An arginine on a helix, with two lysines a turn further along, marks this site on an OmpR/PhoB-type domain-containing protein from Chloroflexota. The binder is an 82-residue minibinder. All structures and outcomes here come from computation, and none from an assay.

Target sequence: MTTAPHAIRFDPATGSLHVDGRSTLLTGIEKRLVALFFERLGEAVTHQEIRQKIWGESWSGGDEALRVAINRLRKKFEGNQRKPEILVSVRGVGYRMVGYISR

Starting binder: MEDIDDLLDELEKILGSPERKEFVRSIRSQIRREIESDPKGKISRSLAQKLMNWLEENQPPAGIPARFAARILDALEEKIVQ

Computed backbone of the complex, before any changes:
Amino acid sequence: MTTAPHAIRFDPATGSLHVDGRSTLLTGIEKRLVALFFERLGEAVTHQEIRQKIWGESWSGGDEALRVAINRLRKKFEGNQRKPEILVSVRGVGYRMVGYISR
Amino acid sequence: MEDIDDLLDELEKILGSPERKEFVRSIRSQIRREIESDPKGKISRSLAQKLMNWLEENQPPAGIPARFAARILDALEEKIVQ
């Protein structure tokens, strides 16, 4: 049974996230991640596309920064971050944001 | 939850650059002043954003490990005024 997520609202113009009516402070990277997934809602975005879009094509770091940022986002809006229902892994590919998040 | 000042103290010790050490010392001072002046021991969103931006600008390979930065960010979020 899928747990219903909290009321989550994202304003792409300001990069503002609200969870159950409470404003949530995001880093610049976190804002860009949410914006990217919101723009591509329902679509899998590959690890490479995410790294390039968020950190740029010259980024030489590994996936650690991405994994850390994803985990921090999950803490902010997943009911159970061990079983994420909004920002889901696509094994061997990347991540996908499902349509529980609104404007 | 780890204490933000303890984490920044540790960060200051591992940084190699005098300029980066000085930023950390300055931000620790600002955080302490805001915590002491707030009845609930919280800090402003603007001060929190300043540290968040700096941490992003100082990422690997020449910067702060992402996991350590995350520990600082987690502790910082606990201190932010609602």

Binder helix 3 runs along the target's L25 to I29, while helix 4 faces the target's E64 to K76. Each trial mutates the best binder so far, called the parent sequence, which stays unchanged unless mutations are said to carry forward.

Trial 1 is M1P+R45Q+L73G. M1 has no steady contact, R45 grazes target S23 and L25, and L73 rests against target T27 and R72. The predicted effect is much weaker binding. No reliable pose emerges. Glycine removes a nonpolar contact and can loosen a helix, which makes L73G a plausible cause.

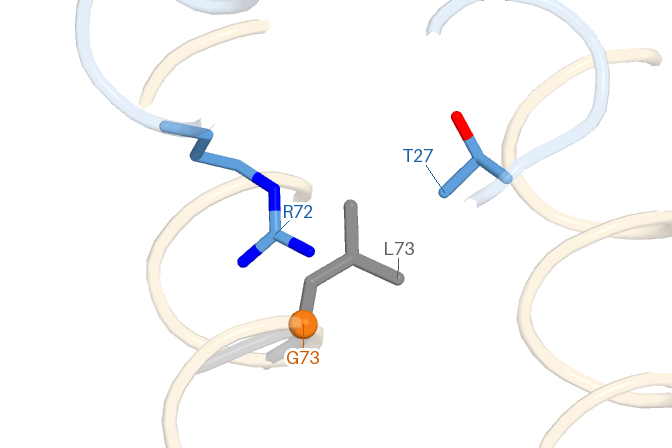
L73G near target T27 and R72, overlaid on the parent pose, with the old side chain gray, the new orange and target residues blue. The close-ups each come from a single predicted structure, whose polar contacts are dashed; the text counts only contacts that most of the models share.

Trial 2 is A48R+D74E+E77N. A48 brushes target L25, D74 forms salt bridges with target R72 and K75, and E77 pairs with target R72 and K76. Should these mutations be adopted, the target is expected to be held far more weakly. The binder's placement becomes uncertain. Removing an acid and adding an arginine probably suits this basic patch poorly.

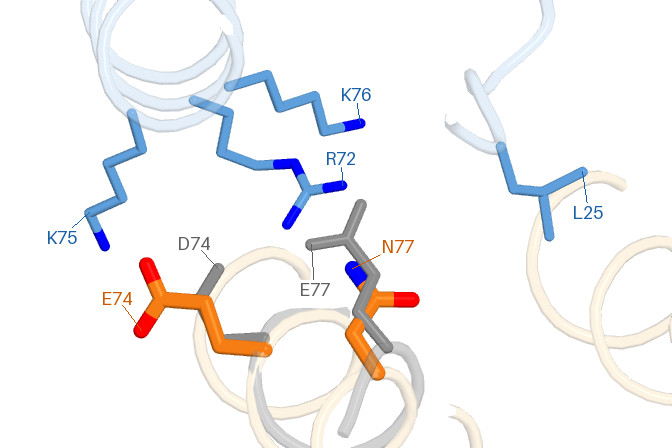
E77N and D74E, overlaid on the parent pose, with target L25, R72, K75 and K76.

Trial 3 is Q49L+Q59E. Q49 lightly touches target L25, and Q59 hydrogen-bonds to target W55. With both in place, the binder is predicted to underperform the parent sequence. L49 finds no steady contact and E59 only grazes target I29, although binder P60 now leans on target W59. A charge in these nonpolar surroundings may be costly.

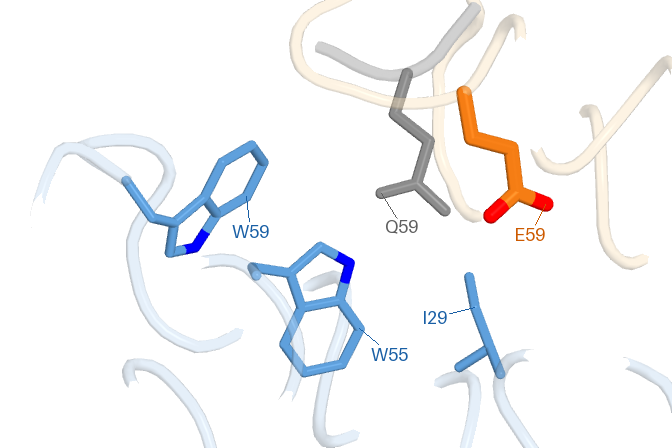
Q59E with target I29, W55 and W59.

Trial 4 is D3N+E19S, at two positions with no steady target contact. Per the model, binding moves neither up nor down appreciably. The new residues also stay clear of the target, which probably explains the indifference.

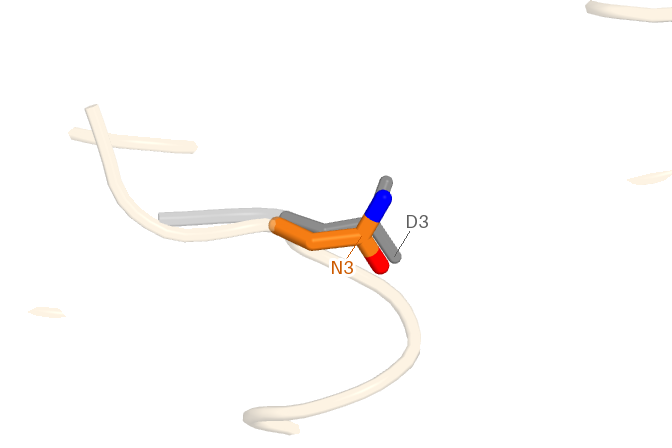
D3N, with no target residue close enough to draw.

Trial 5 is R45L+E56Y. R45 skims target S23 and L25. E56 hydrogen-bonds to target T27 and to the backbone of G28 and I29, and lies against those two. Binding is predicted to get much weaker, and the pose is unresolved. A carboxylate is well suited to the exposed backbone NH groups where a helix begins, and tyrosine probably cannot replace it.

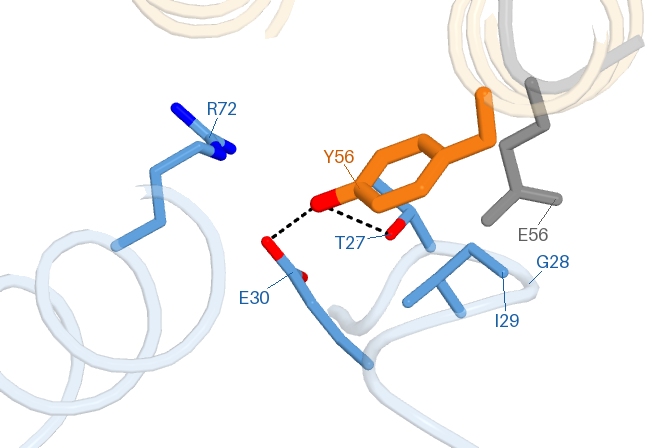
E56Y with target T27, G28, I29, E30 and R72.

Trial 6 is M52F+P60A+E77M. M52 covers target L25 and T27, P60 brushes target W59, and E77 bridges target R72 and K76. Should the set be adopted, the predicted hold on the target is far weaker. No dependable pose is found. Lost charge pairing or a rigid ring crowding position 52 could each be responsible.

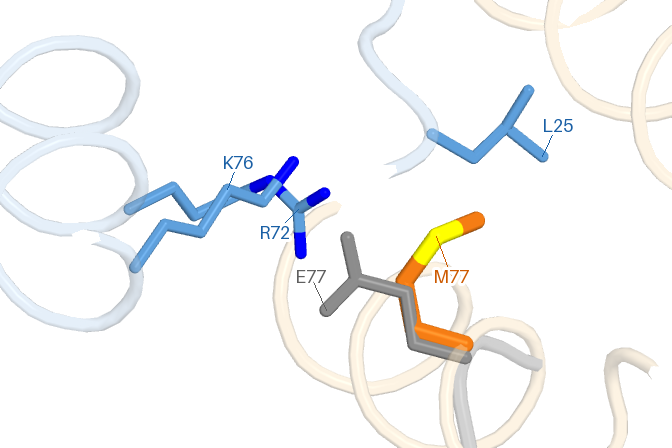
E77M, overlaid on the parent pose, with target L25, R72 and K76.

Trial 7 is A66K+R67K. A66 nestles against target E64, A65 and V68, and binder R67 forms a salt bridge with target E64 while lying near the target's own R67. With the two lysines, the modelled binder falls far short of the parent sequence. Its position is uncertain. Lysine may be too long for the close fit at 66, and at 67 it lacks arginine's two-pronged grip on an acid.

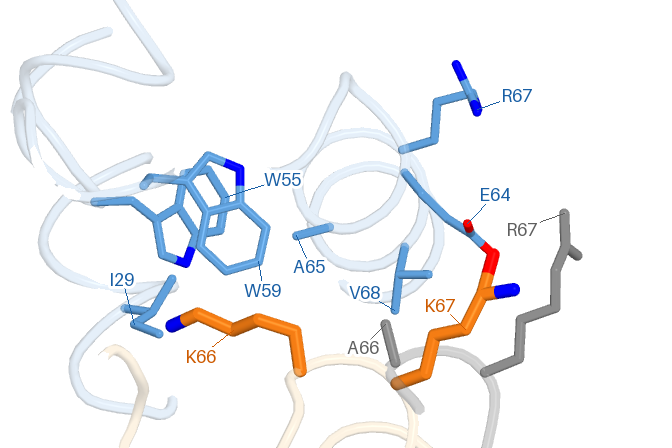
A66K and R67K with target W59, E64, A65, R67 and V68.

Trial 8 is E56M+Q59M. E56 hydrogen-bonds to target T27 and the adjoining backbone, and Q59 to target W55. Per the model, binding moves downward, with no trustworthy pose. Methionine is a poor hydrogen-bond partner, and the loss at 56 would fit trial 5.

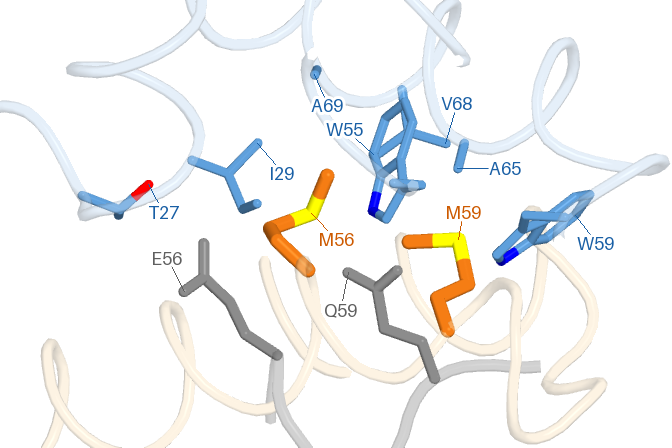
E56M and Q59M with target T27, I29, W55 and W59.

Trial 9 is S37A+L73K. S37 makes no lasting contact, while L73 lies on target T27 and R72. The expected effect is a large drop in binding. The model cannot settle on a pose, perhaps because lysine brings a positive charge beside the target's arginine.

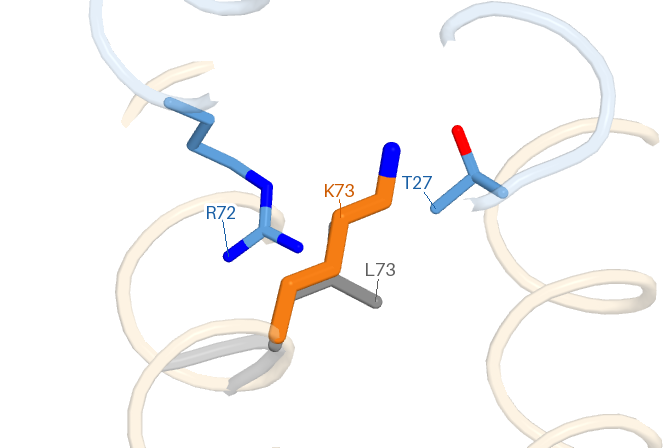
L73K, overlaid on the parent pose, with target T27 and R72.

Trial 10 is Q59L+A66P. Q59 has its hydrogen bond to target W55, and A66 sits against target E64, A65 and V68. Should the pair be adopted, the target is predicted to be held more tightly. P66 keeps the same neighbours and L59 has no steady contact, so the contacts do not explain the gain. Proline may stiffen the start of helix 4. Both mutations carry forward.

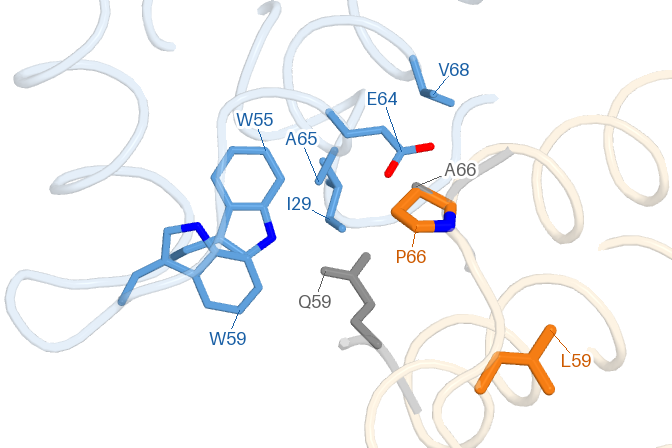
A66P and Q59L with target I29, W55, E64, A65 and V68.

Trial 11 is Q49L+P60E. Q49 grazes target L25 and L26, and P60 now has no steady contact. With both in place, the binder outperforms the parent sequence in the prediction. L49 settles onto target L25, while E60 remains free. Binder N53 takes over from E56 in hydrogen-bonding to the target G28 backbone, E56 nears target E30, and L73 leaves target T27. The leucine pairing may help, but Q49L was also part of the predicted decline in trial 3, so context seems to matter. Both mutations carry forward.

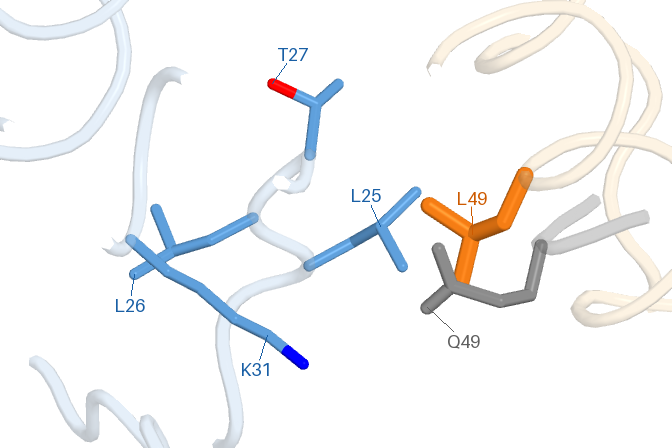
Q49L with target L25, L26, T27 and K31.

Trial 12 is E56R+L59I. E56 hydrogen-bonds to target T27 and the I29 backbone, close to the like-charged target E30. L59 brushes target W55 and A65. Per the model, binding falls steeply, and no firm pose remains. Arginine might pair with target E30, but it cannot accept the backbone hydrogen bond, which may matter more.

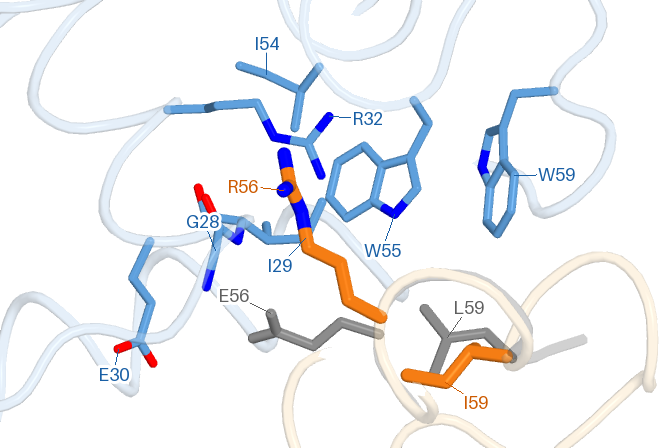
E56R and L59I, overlaid on the parent pose, with target I29, E30 and W55.

Trial 13 is E56N+E77P. E56 holds target T27 and I29, and E77 pairs with target R72 and K76. Computed binding becomes much weaker, with the pose undetermined. Asparagine is shorter and uncharged, while proline removes the salt bridges and may distort helix 4. Either could suffice.

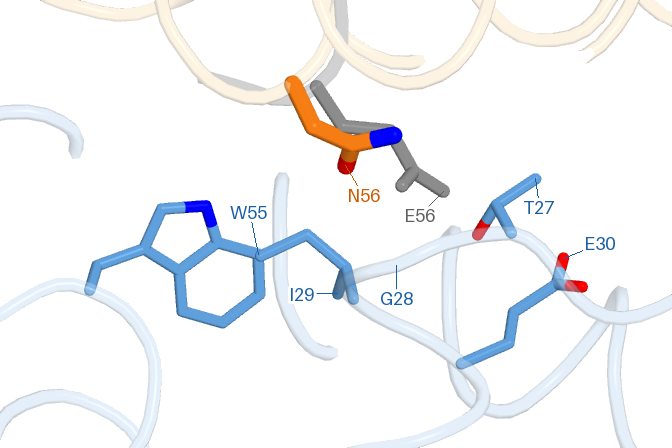
E56N, overlaid on the parent pose, with target T27, G28, I29 and E30.

Trial 14 is D38S+L73M+K79L. Only L73 has a steady contact, against target R72. Should all three be adopted, the expected hold is tighter. M73 keeps that contact, S38 and L79 stay off the target, and binder E60 now touches target S60 and hydrogen-bonds to its backbone. Flexible methionine may fit better along the arginine, though its share is not isolated. All three mutations carry forward.

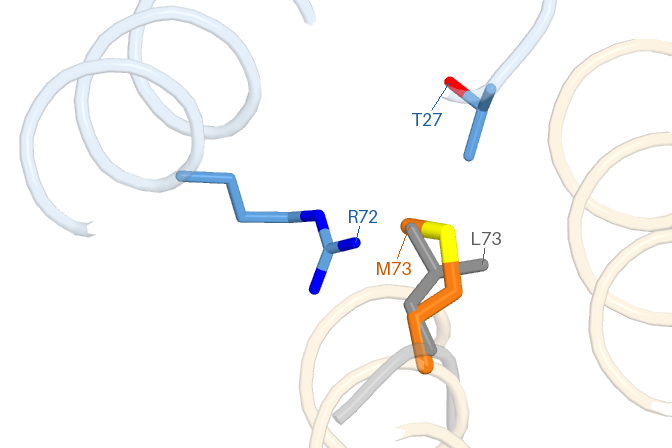
L73M with target T27 and R72.

Trial 15 is E56F+R67N+M73W. E56 bonds to target T27 and I29, binder R67 pairs with target E64, and M73 rests on target R72. With these changes, the binder is predicted to trail the parent sequence badly. It has no reliable pose. Two polar anchors vanish and two bulky rings arrive, so the cause cannot be narrowed down.

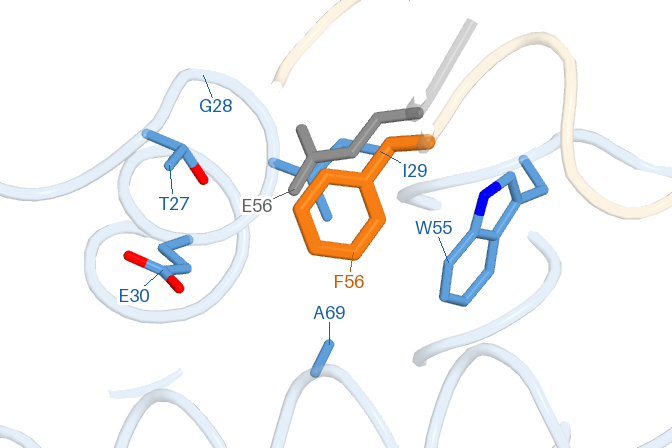
E56F with target T27, G28, I29, E30 and W55.

Trial 16 is R45Q+E77D. R45 lies on target L25, and E77 bridges target R72 and K76 near target E30. Per the model, binding stays about level. Q45 still covers target L25, and D77 keeps only the target R72 bridge, while binder E60 loses its packing and backbone bond with target S60. Distance from the acidic target E30 may offset these losses.

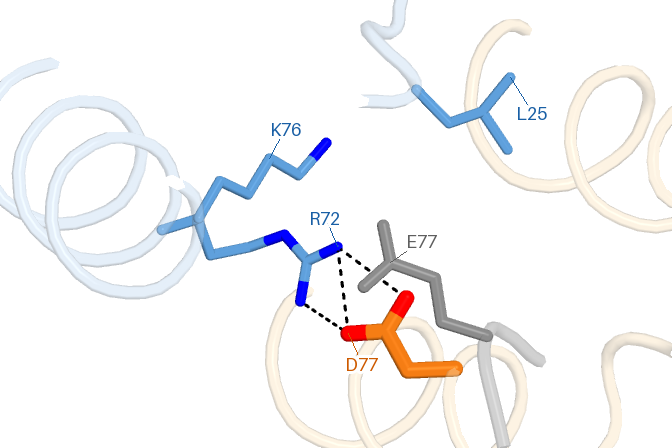
E77D with target L25, R72 and K76.

Trial 17 is A70G+E77D. A70 grazes target V68 and R72, and E77 has its bridges to target R72 and K76. The predicted effect is binding that is neither stronger nor weaker. G70 remains marginal, and D77 again pairs with target R72 alone. Packing is lost between binder E60 and target S60, and between binder P66 and target V68. Those contacts and the target K76 bridge appear dispensable here.

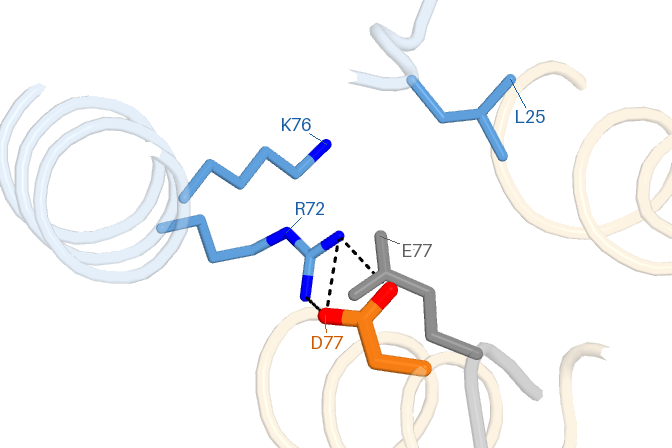
E77D with target L25, R72 and K76.

The best design overall comes from trial 14 and carries D38S+Q49L+Q59L+P60E+A66P+L73M+K79L. Its modelled interface is confident, and it is predicted to bind far better than the starting binder.

Final binder: MEDIDDLLDELEKILGSPERKEFVRSIRSQIRREIESSPKGKISRSLALKLMNWLEENLEPAGIPPRFAARIMDALEELIVQ

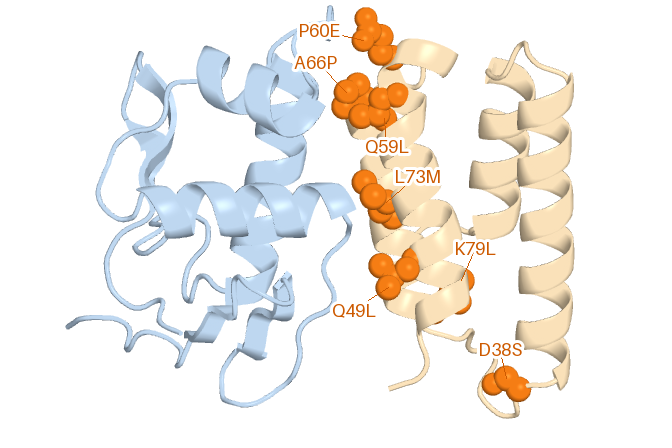
The final complex, with the target pale blue, the binder pale orange and side chains that differ from the start as orange spheres.

The predictions favor two acidic anchors, though every trial changes several residues and single roles remain inferences. One is binder E56, at target T27 and the I29 backbone, supported by binder N53 at target G28. Every variant replacing E56 is predicted to fare worse. The other is binder D74 with glutamate or aspartate at 77, facing target R72 and its neighbouring lysines.

Around these, the predictions favor binder L49 and M52 over target L25 and T27, and leucine or methionine at 73 against target R72. They also favor compact proline at 66 against target E64, A65 and V68, together with leucine at 59, and binder R67 paired with target E64. Binder E60 can reach target S60, though that contact seems optional. The changes they disfavor are replacing E56, removing the charge at 77, placing lysine at 66, and putting glycine, lysine or tryptophan at 73.